A glycine near the end of a helix, with no side chain to cover its backbone, is the most distinctive residue of this site on a cyclic nucleotide-binding domain-containing protein from Ruminococcus. The binder was a 113-residue nanobody, numbered sequentially rather than by an antibody scheme. All structures and binding effects described here were computed, and none was measured.

Target sequence: MKFTLTVKKKLSNVEFGAAEPCTNVSPDGSFEADSLPFARRDCNAYVRAWCEGHGLKMRTQKDWAKNMRTKALEKQVMVQNGDKPETYVFVLEG

Starting nanobody: QVQLQESGGGLVQPGGSLRLSCAASGTLSSYKVLGWYRQAPGKERELVASIFNDGSTHYAESVEGRFTISRDNVKNTLYLQMNSLKPEDTAMYYCRDIVYDSWGQGTQVTVSS

Predicted starting complex, target first:
């Protein structure tokens, strides 16, 4: 099964930056997994590696939750960028 | 799993340069994100530089402009070019497959007059 992982920065309670592919997965963020549970497991590693590869220290994270409007699974991650807290939302579709 | 082995460390004077190499037993194109880390005595291990599968890079602020990460898929090798070295760069340097959490054994870099 084919899945796509993207990421966007939360700028405020109502505003997000542009969604961009998680290029540590592939150039367009696409990958294959046998099922949704396996895709989620793989994305937990991809999310951690994305944060670490950008020098972001993960502080807290929420479990994958379905966005009922888009049907995508989303994971909110709060990180420390030096002294500055930042929040990213990872979006898994497939 | 892929095995990683660092080389190229040594003793160098401030202002000098070194090039670290990281040889992989598997094809580097199968790595999704690779990084160089360092650990000074009594300090936590920190990310120095990373390179993503698309060739994009990230550097720690303390080394940006002085260090360059690169990969050579033909030679199956990850590099760290270190220029304008400072005593503060003294550490054990490790390469890492960040996705699968695989580490090399490290190479010592010592910058002193």

Each round made two replacements in the parent, the best nanobody up to that point.

## Round 1: positions 32 and 96

The first replacements were p.Lys32Gly in CDR1 and p.Arg96Lys in CDR3. Lys32 had rested on target Asn24 and hydrogen-bonded to the Val25 backbone, while Arg96 formed a salt bridge with target Glu52, close to the like-charged Arg48. The variant was predicted to bind better and became the parent. Gly32 only grazed the target, Lys96 kept both charge interactions, and framework Tyr37 gained a hydrogen bond to target Glu52. That bond may have helped, though neither replacement could be credited alone.

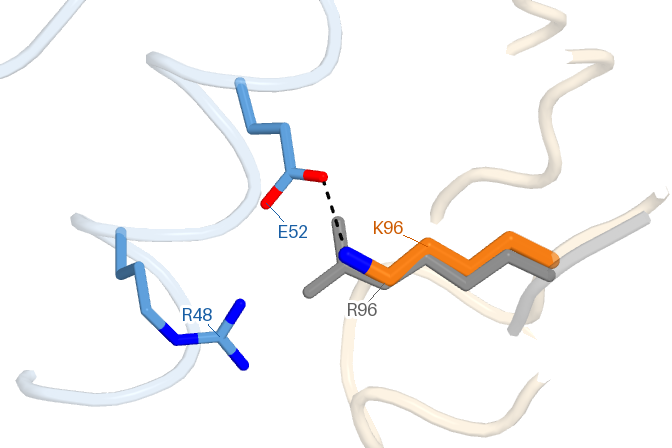
Binder p.Arg96Lys beside target Arg48 and Glu52, with the old side chain gray, the new one orange and target residues blue. These views use one predicted model apiece and draw its polar contacts as dashes; the text counts only contacts that most of the models share.

## Round 2: positions 33 and 101

In p.Val33Ile with p.Asp101Gly, the valine had touched target Asn24 and Ala49, and the aspartate had brushed Arg48. Predicted binding was worse. Ile33 additionally reached target Gly53, Gly101 made no lasting contact, and binder Asp54 lost its hydrogen bond to target Thr23. The isoleucine may have nudged CDR2 aside.

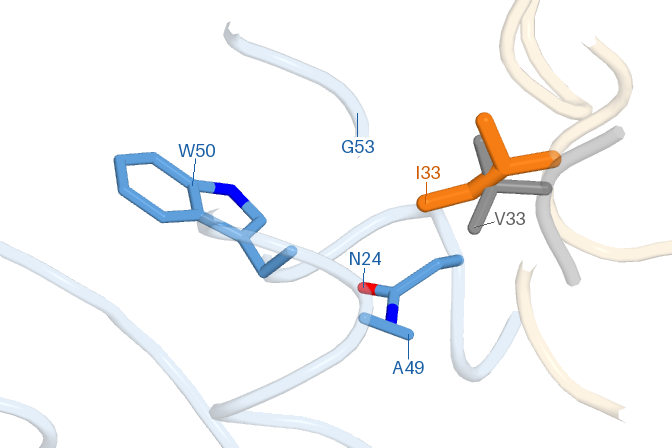
Binder p.Val33Ile near target Asn24, Ala49 and Gly53.

## Round 3: positions 52 and 54

Two CDR2 residues changed through p.Phe52Thr and p.Asp54Ala. The phenylalanine had covered target Asn24, Gly53 and His54, and the aspartate had hydrogen-bonded to Thr23. The pair was predicted to bind far worse. No reliable complex emerged, plausibly because a broad ring and a polar contact vanished together.

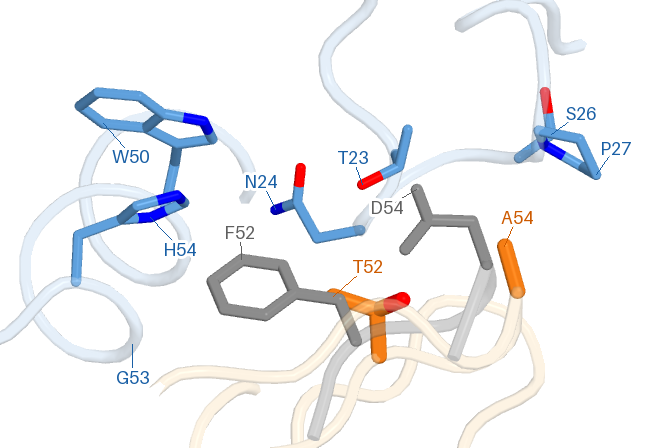
Binder p.Phe52Thr and p.Asp54Ala near target Thr23, Asn24, Gly53 and His54.

## Round 4: positions 32 and 98

Next came p.Gly32Asn and p.Ile98Val. Gly32 had skimmed target Thr23 and Asn24; Ile98 had lain against Ala49 and Glu52, its backbone bonded to Arg48. This design was predicted to bind worse. Val98 kept those contacts, while binder Asn32 and Asn53 gained hydrogen bonds to the backbone of target Asn24 and Val25, so the contacts did not explain the decline.

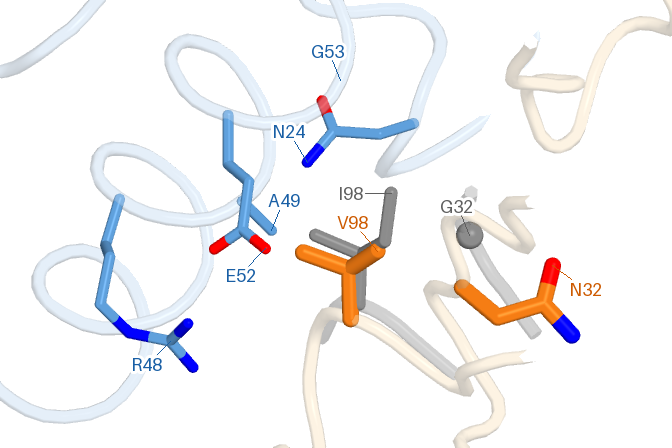
Binder p.Ile98Val and p.Gly32Asn near target Asn24, Arg48, Ala49 and Glu52.

## Round 5: positions 56 and 58

The replacements p.Ser56Gln and p.His58Tyr altered a serine that scarcely met target Thr23 and a histidine resting on target His54 and Gly55. The prediction was for worse binding. Tyr58 kept both partners, Gln56 grazed target His54, and binder Tyr31 reached target Val25, leaving no evident cause.

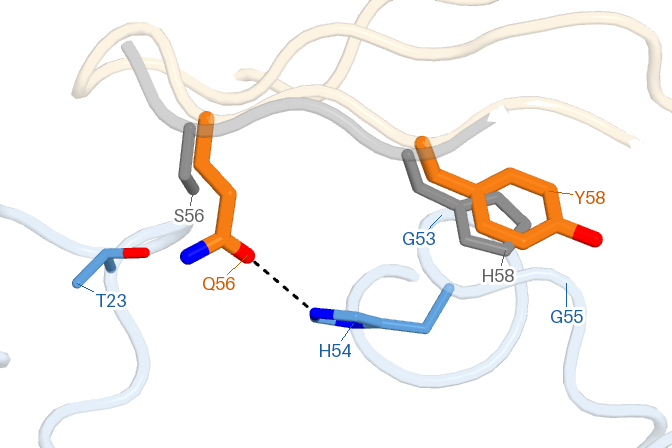
Binder p.His58Tyr and p.Ser56Gln near target Thr23, His54 and Gly55.

## Round 6: positions 54 and 99

Here p.Asp54Glu accompanied p.Val99Phe. Asp54 had bonded to target Thr23, and Val99 had leaned on Tyr46 and Ala49, with a backbone hydrogen bond to Arg48. Predicted binding was essentially unchanged, and the parent stayed. Glu54 preserved its bond, as did Phe99, which exchanged target Ala49 for Ala45, apparently an even trade.

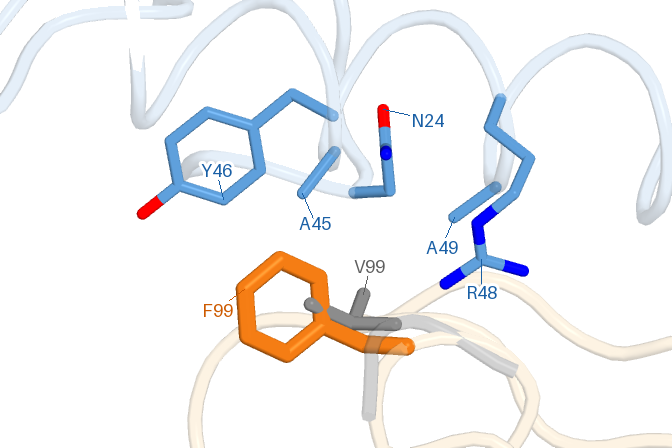
Binder p.Val99Phe near target Ala45, Tyr46, Arg48 and Ala49.

## Round 7: positions 56 and 99

With p.Ser56Tyr and p.Val99Leu, the serine near target Thr23 and the valine on Tyr46 and Ala49 both grew. The variant was predicted to bind about as well and was not kept. Tyr56 settled on target His54, and Leu99 on Ala45 and Tyr46. Position 99 seemed to accept hydrophobic groups of several sizes.

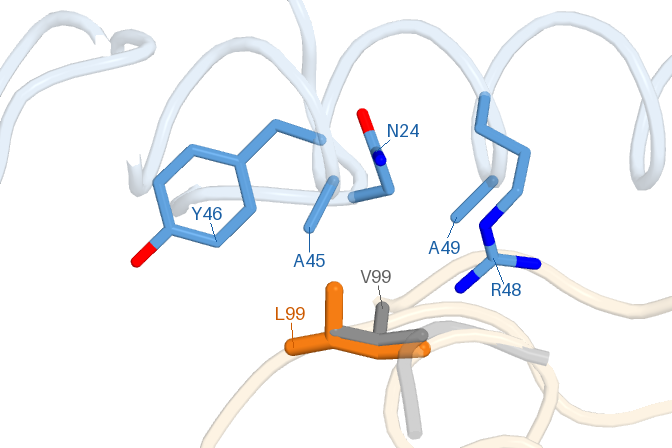
Binder p.Val99Leu near target Ala45, Tyr46, Arg48 and Ala49.

## Round 8: positions 50 and 98

This round combined p.Ser50Arg with p.Ile98Val. Ser50 had sat against target Gly53, hydrogen-bonding to its backbone, and Ile98 against Ala49 and Glu52. Far worse binding was predicted, without a dependable pose. Since Val98 had allowed a complex in round 4, the likelier cause was arginine's bulk in a tight space.

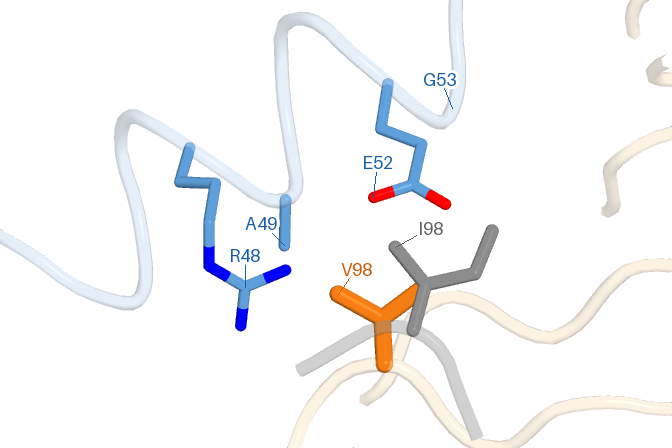
Binder p.Ile98Val, overlaid on the parent's pose, near target Arg48, Ala49 and Glu52.

## Round 9: positions 32 and 50

The pair p.Gly32His and p.Ser50Gly enlarged the residue skimming target Thr23 and Asn24 and removed the hydroxyl facing Gly53. It was predicted to bind far worse, and the nanobody could not be placed with confidence. A lost hydrogen bond, crowding by histidine, or both may have been responsible.

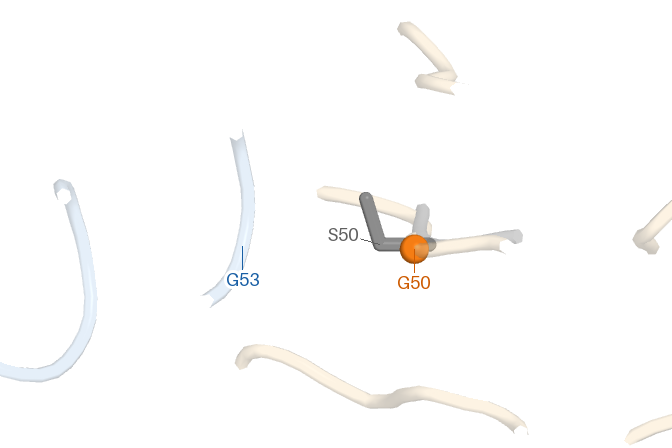
Binder p.Ser50Gly beside target Gly53.

## Round 10: positions 32 and 50 again

Near target Asn24, p.Gly32His returned, now with p.Ser50Asp at the serine bonded to Gly53. Predicted binding was again far worse, with no trustworthy pose. Aspartate normally cannot donate a hydrogen bond to a backbone carbonyl, although the shared histidine prevented assigning blame.

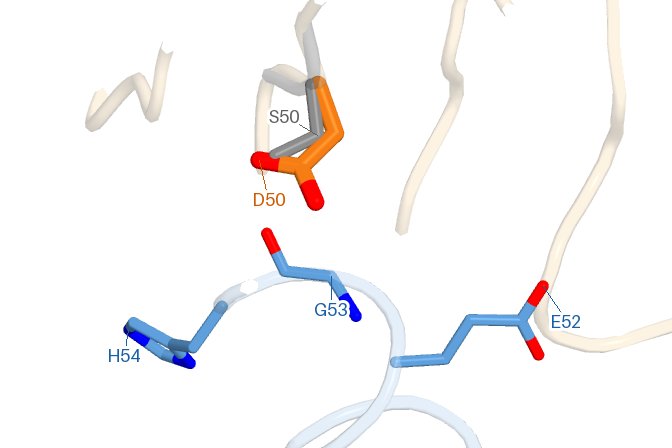
Binder p.Ser50Asp, overlaid on the parent's pose, near target Glu52, Gly53 and His54.

## Round 11: positions 33 and 53

Before p.Val33Leu and p.Asn53Thr, the valine had touched target Asn24 and Ala49, and the asparagine had only brushed Thr23 and Val25 through Pro27. The result was predicted to bind better and became the new parent. Leu33 kept both partners. Thr53 made two hydrogen bonds to the backbone of target Thr23 and nestled against Thr23, Ser26 and Pro27. Binder Phe52 also reached target Thr23, while Asp54 lost its bond there. A closer fit to this loop probably outweighed that loss.

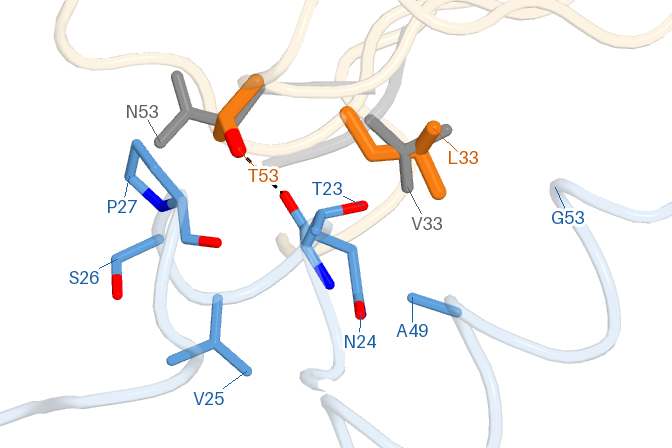
Binder p.Asn53Thr and p.Val33Leu near target Thr23, Asn24, Ser26, Pro27 and Ala49.

## Round 12: positions 52 and 100

The replacements p.Phe52Asp and p.Tyr100Arg removed a ring spanning target Thr23, Asn24, Gly53 and His54, and another grazing Tyr46. They were predicted to make binding worse. Asp52 hydrogen-bonded to target Thr23 and Asn24 but left Gly53 and His54, and Arg100 found no stable partner. Binder Leu33 and Thr53 also lost contacts, suggesting that new polar bonds could not substitute for the phenylalanine's reach.

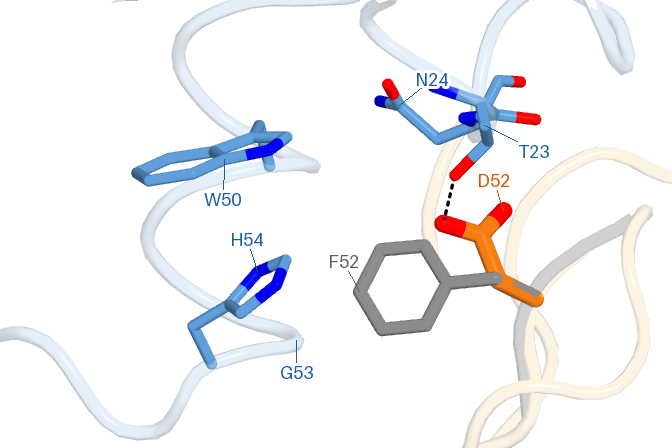
Binder p.Phe52Asp near target Thr23, Asn24, Gly53 and His54.

## Round 13: positions 53 and 96

Two reversions, p.Thr53Asn and p.Lys96Arg, changed the threonine on target Thr23, Ser26 and Pro27 and the lysine paired with Glu52. The variant was predicted to bind worse. Arg96 kept the salt bridge and binder Asp54 regained its hydrogen bond, but Asn53 lost its packing and one bond at target Thr23. Threonine probably suited that loop more closely.

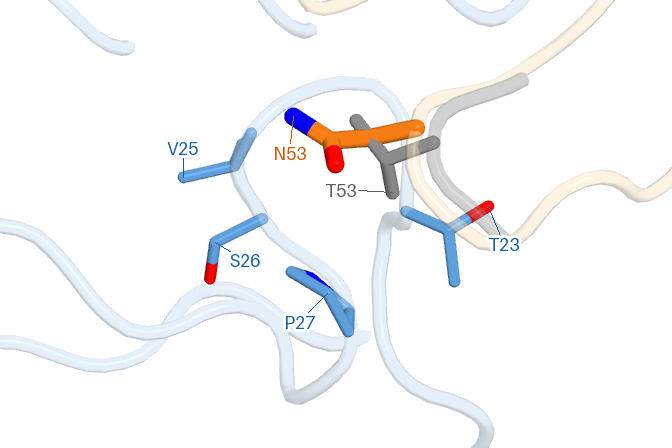
Binder p.Thr53Asn near target Thr23, Ser26 and Pro27.

## Round 14: positions 33 and 54

In p.Leu33Ile with p.Asp54Ser, the leucine had touched target Asn24 and Ala49, and the aspartate Thr23. Predicted binding became far worse. Ser54 stayed on target Thr23, and Ile33 again reached Gly53. Binder Leu47 lost target Gly53, Phe52 lost Thr23, and Thr53 lost its backbone-to-backbone bond. As in round 2, isoleucine's shape may have displaced its neighbors.

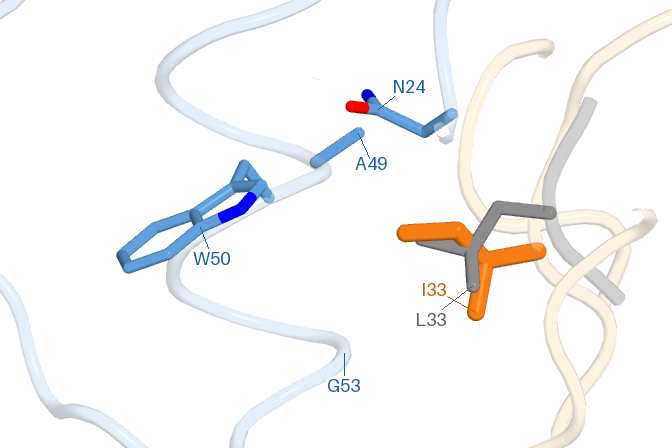
Binder p.Leu33Ile near target Asn24, Ala49 and Gly53.

## Round 15: positions 50 and 98

The serine bonded to target Gly53 and the isoleucine on Ala49 and Glu52 underwent p.Ser50Gly and p.Ile98Thr. This nanobody was predicted to bind far worse and had no convincing pose. Losing both a hydroxyl and nonpolar surface probably loosened its hold on the helix.

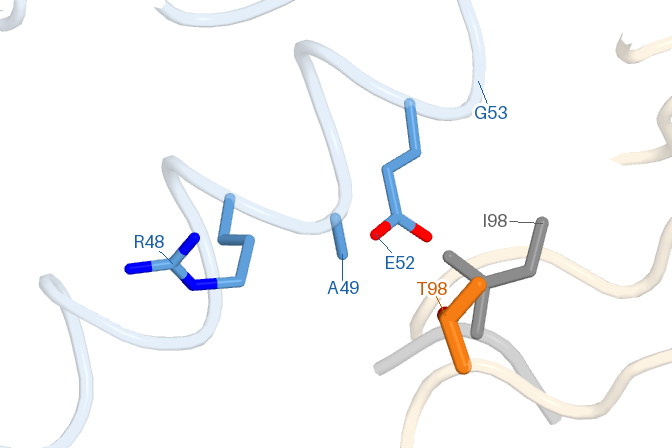
Binder p.Ile98Thr near target Arg48, Ala49 and Glu52.

## Round 16: positions 33 and 99

Both p.Leu33Asn and p.Val99Gly affected residues on target Ala49, the leucine also touching Asn24 and the valine Tyr46. The prediction was far worse binding, with no reliable arrangement. A polar amide and a flexible glycine presumably left this nonpolar patch poorly covered.

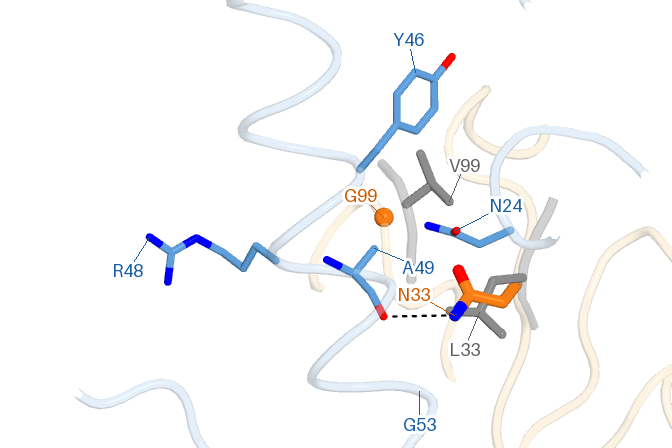
Binder p.Leu33Asn and p.Val99Gly near target Asn24, Tyr46 and Ala49.

## Round 17: positions 52 and 54

With p.Phe52Ser and p.Asp54Glu, the ring between target Thr23, Asn24, Gly53 and His54 was removed, and the aspartate on Thr23 lengthened. The design was predicted to bind far worse, and its placement was uncertain. Glu54 had been tolerated in round 6, making the missing ring the likelier cause.

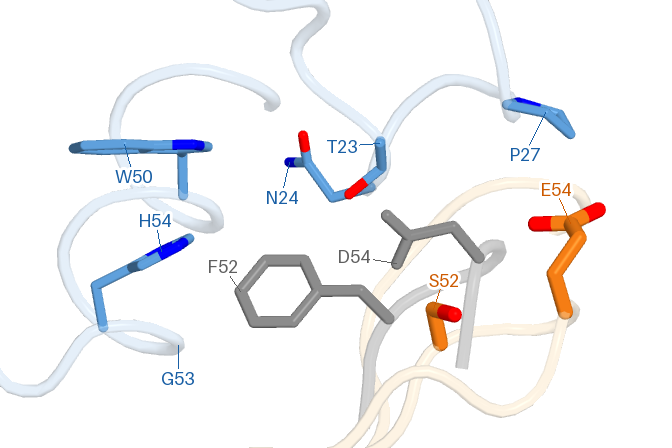
Binder p.Phe52Ser and p.Asp54Glu near target Thr23, Asn24, Gly53 and His54.

## The resulting design

The best nanobody came from round 11 and carried p.Lys32Gly, p.Val33Leu, p.Asn53Thr and p.Arg96Lys. It was predicted to bind far better than the starting design, with a moderately confident interface.

Final nanobody: QVQLQESGGGLVQPGGSLRLSCAASGTLSSYGLLGWYRQAPGKERELVASIFTDGSTHYAESVEGRFTISRDNVKNTLYLQMNSLKPEDTAMYYCKDIVYDSWGQGTQVTVSS

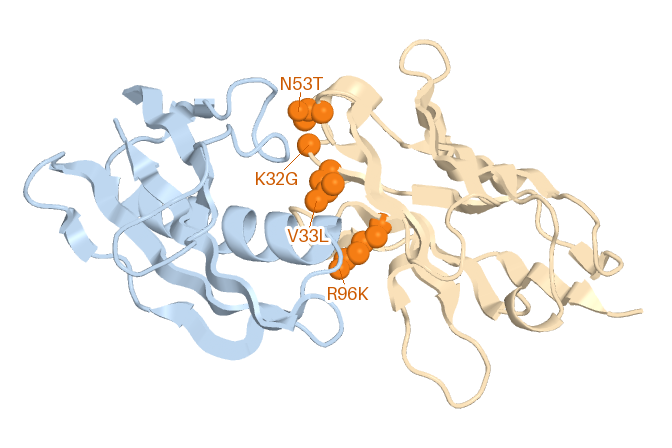
The final complex, with the target pale blue, the binder pale orange and side chains differing from the start as orange spheres.

Although paired replacements left individual contributions uncertain, the predictions favored a binder gripping both the helix and the neighboring loop. On the helix, they favored a small hydroxyl at binder position 50 against target Gly53, Lys96 and Tyr37 at target Glu52, and hydrophobic residues at binder positions 98 and 99, their backbones bonded to target Arg48. Binder Leu33 and Phe52 spanned helix and loop, His58 covered target His54 and Gly55, and Thr53 fastened onto target Thr23, with glycine preferred at binder position 32.

The predictions argued against replacing binder Ser50, putting small polar residues in place of Phe52, using isoleucine at position 33, or stripping nonpolar cover from the helix. Added contacts alone did not ensure better predicted binding.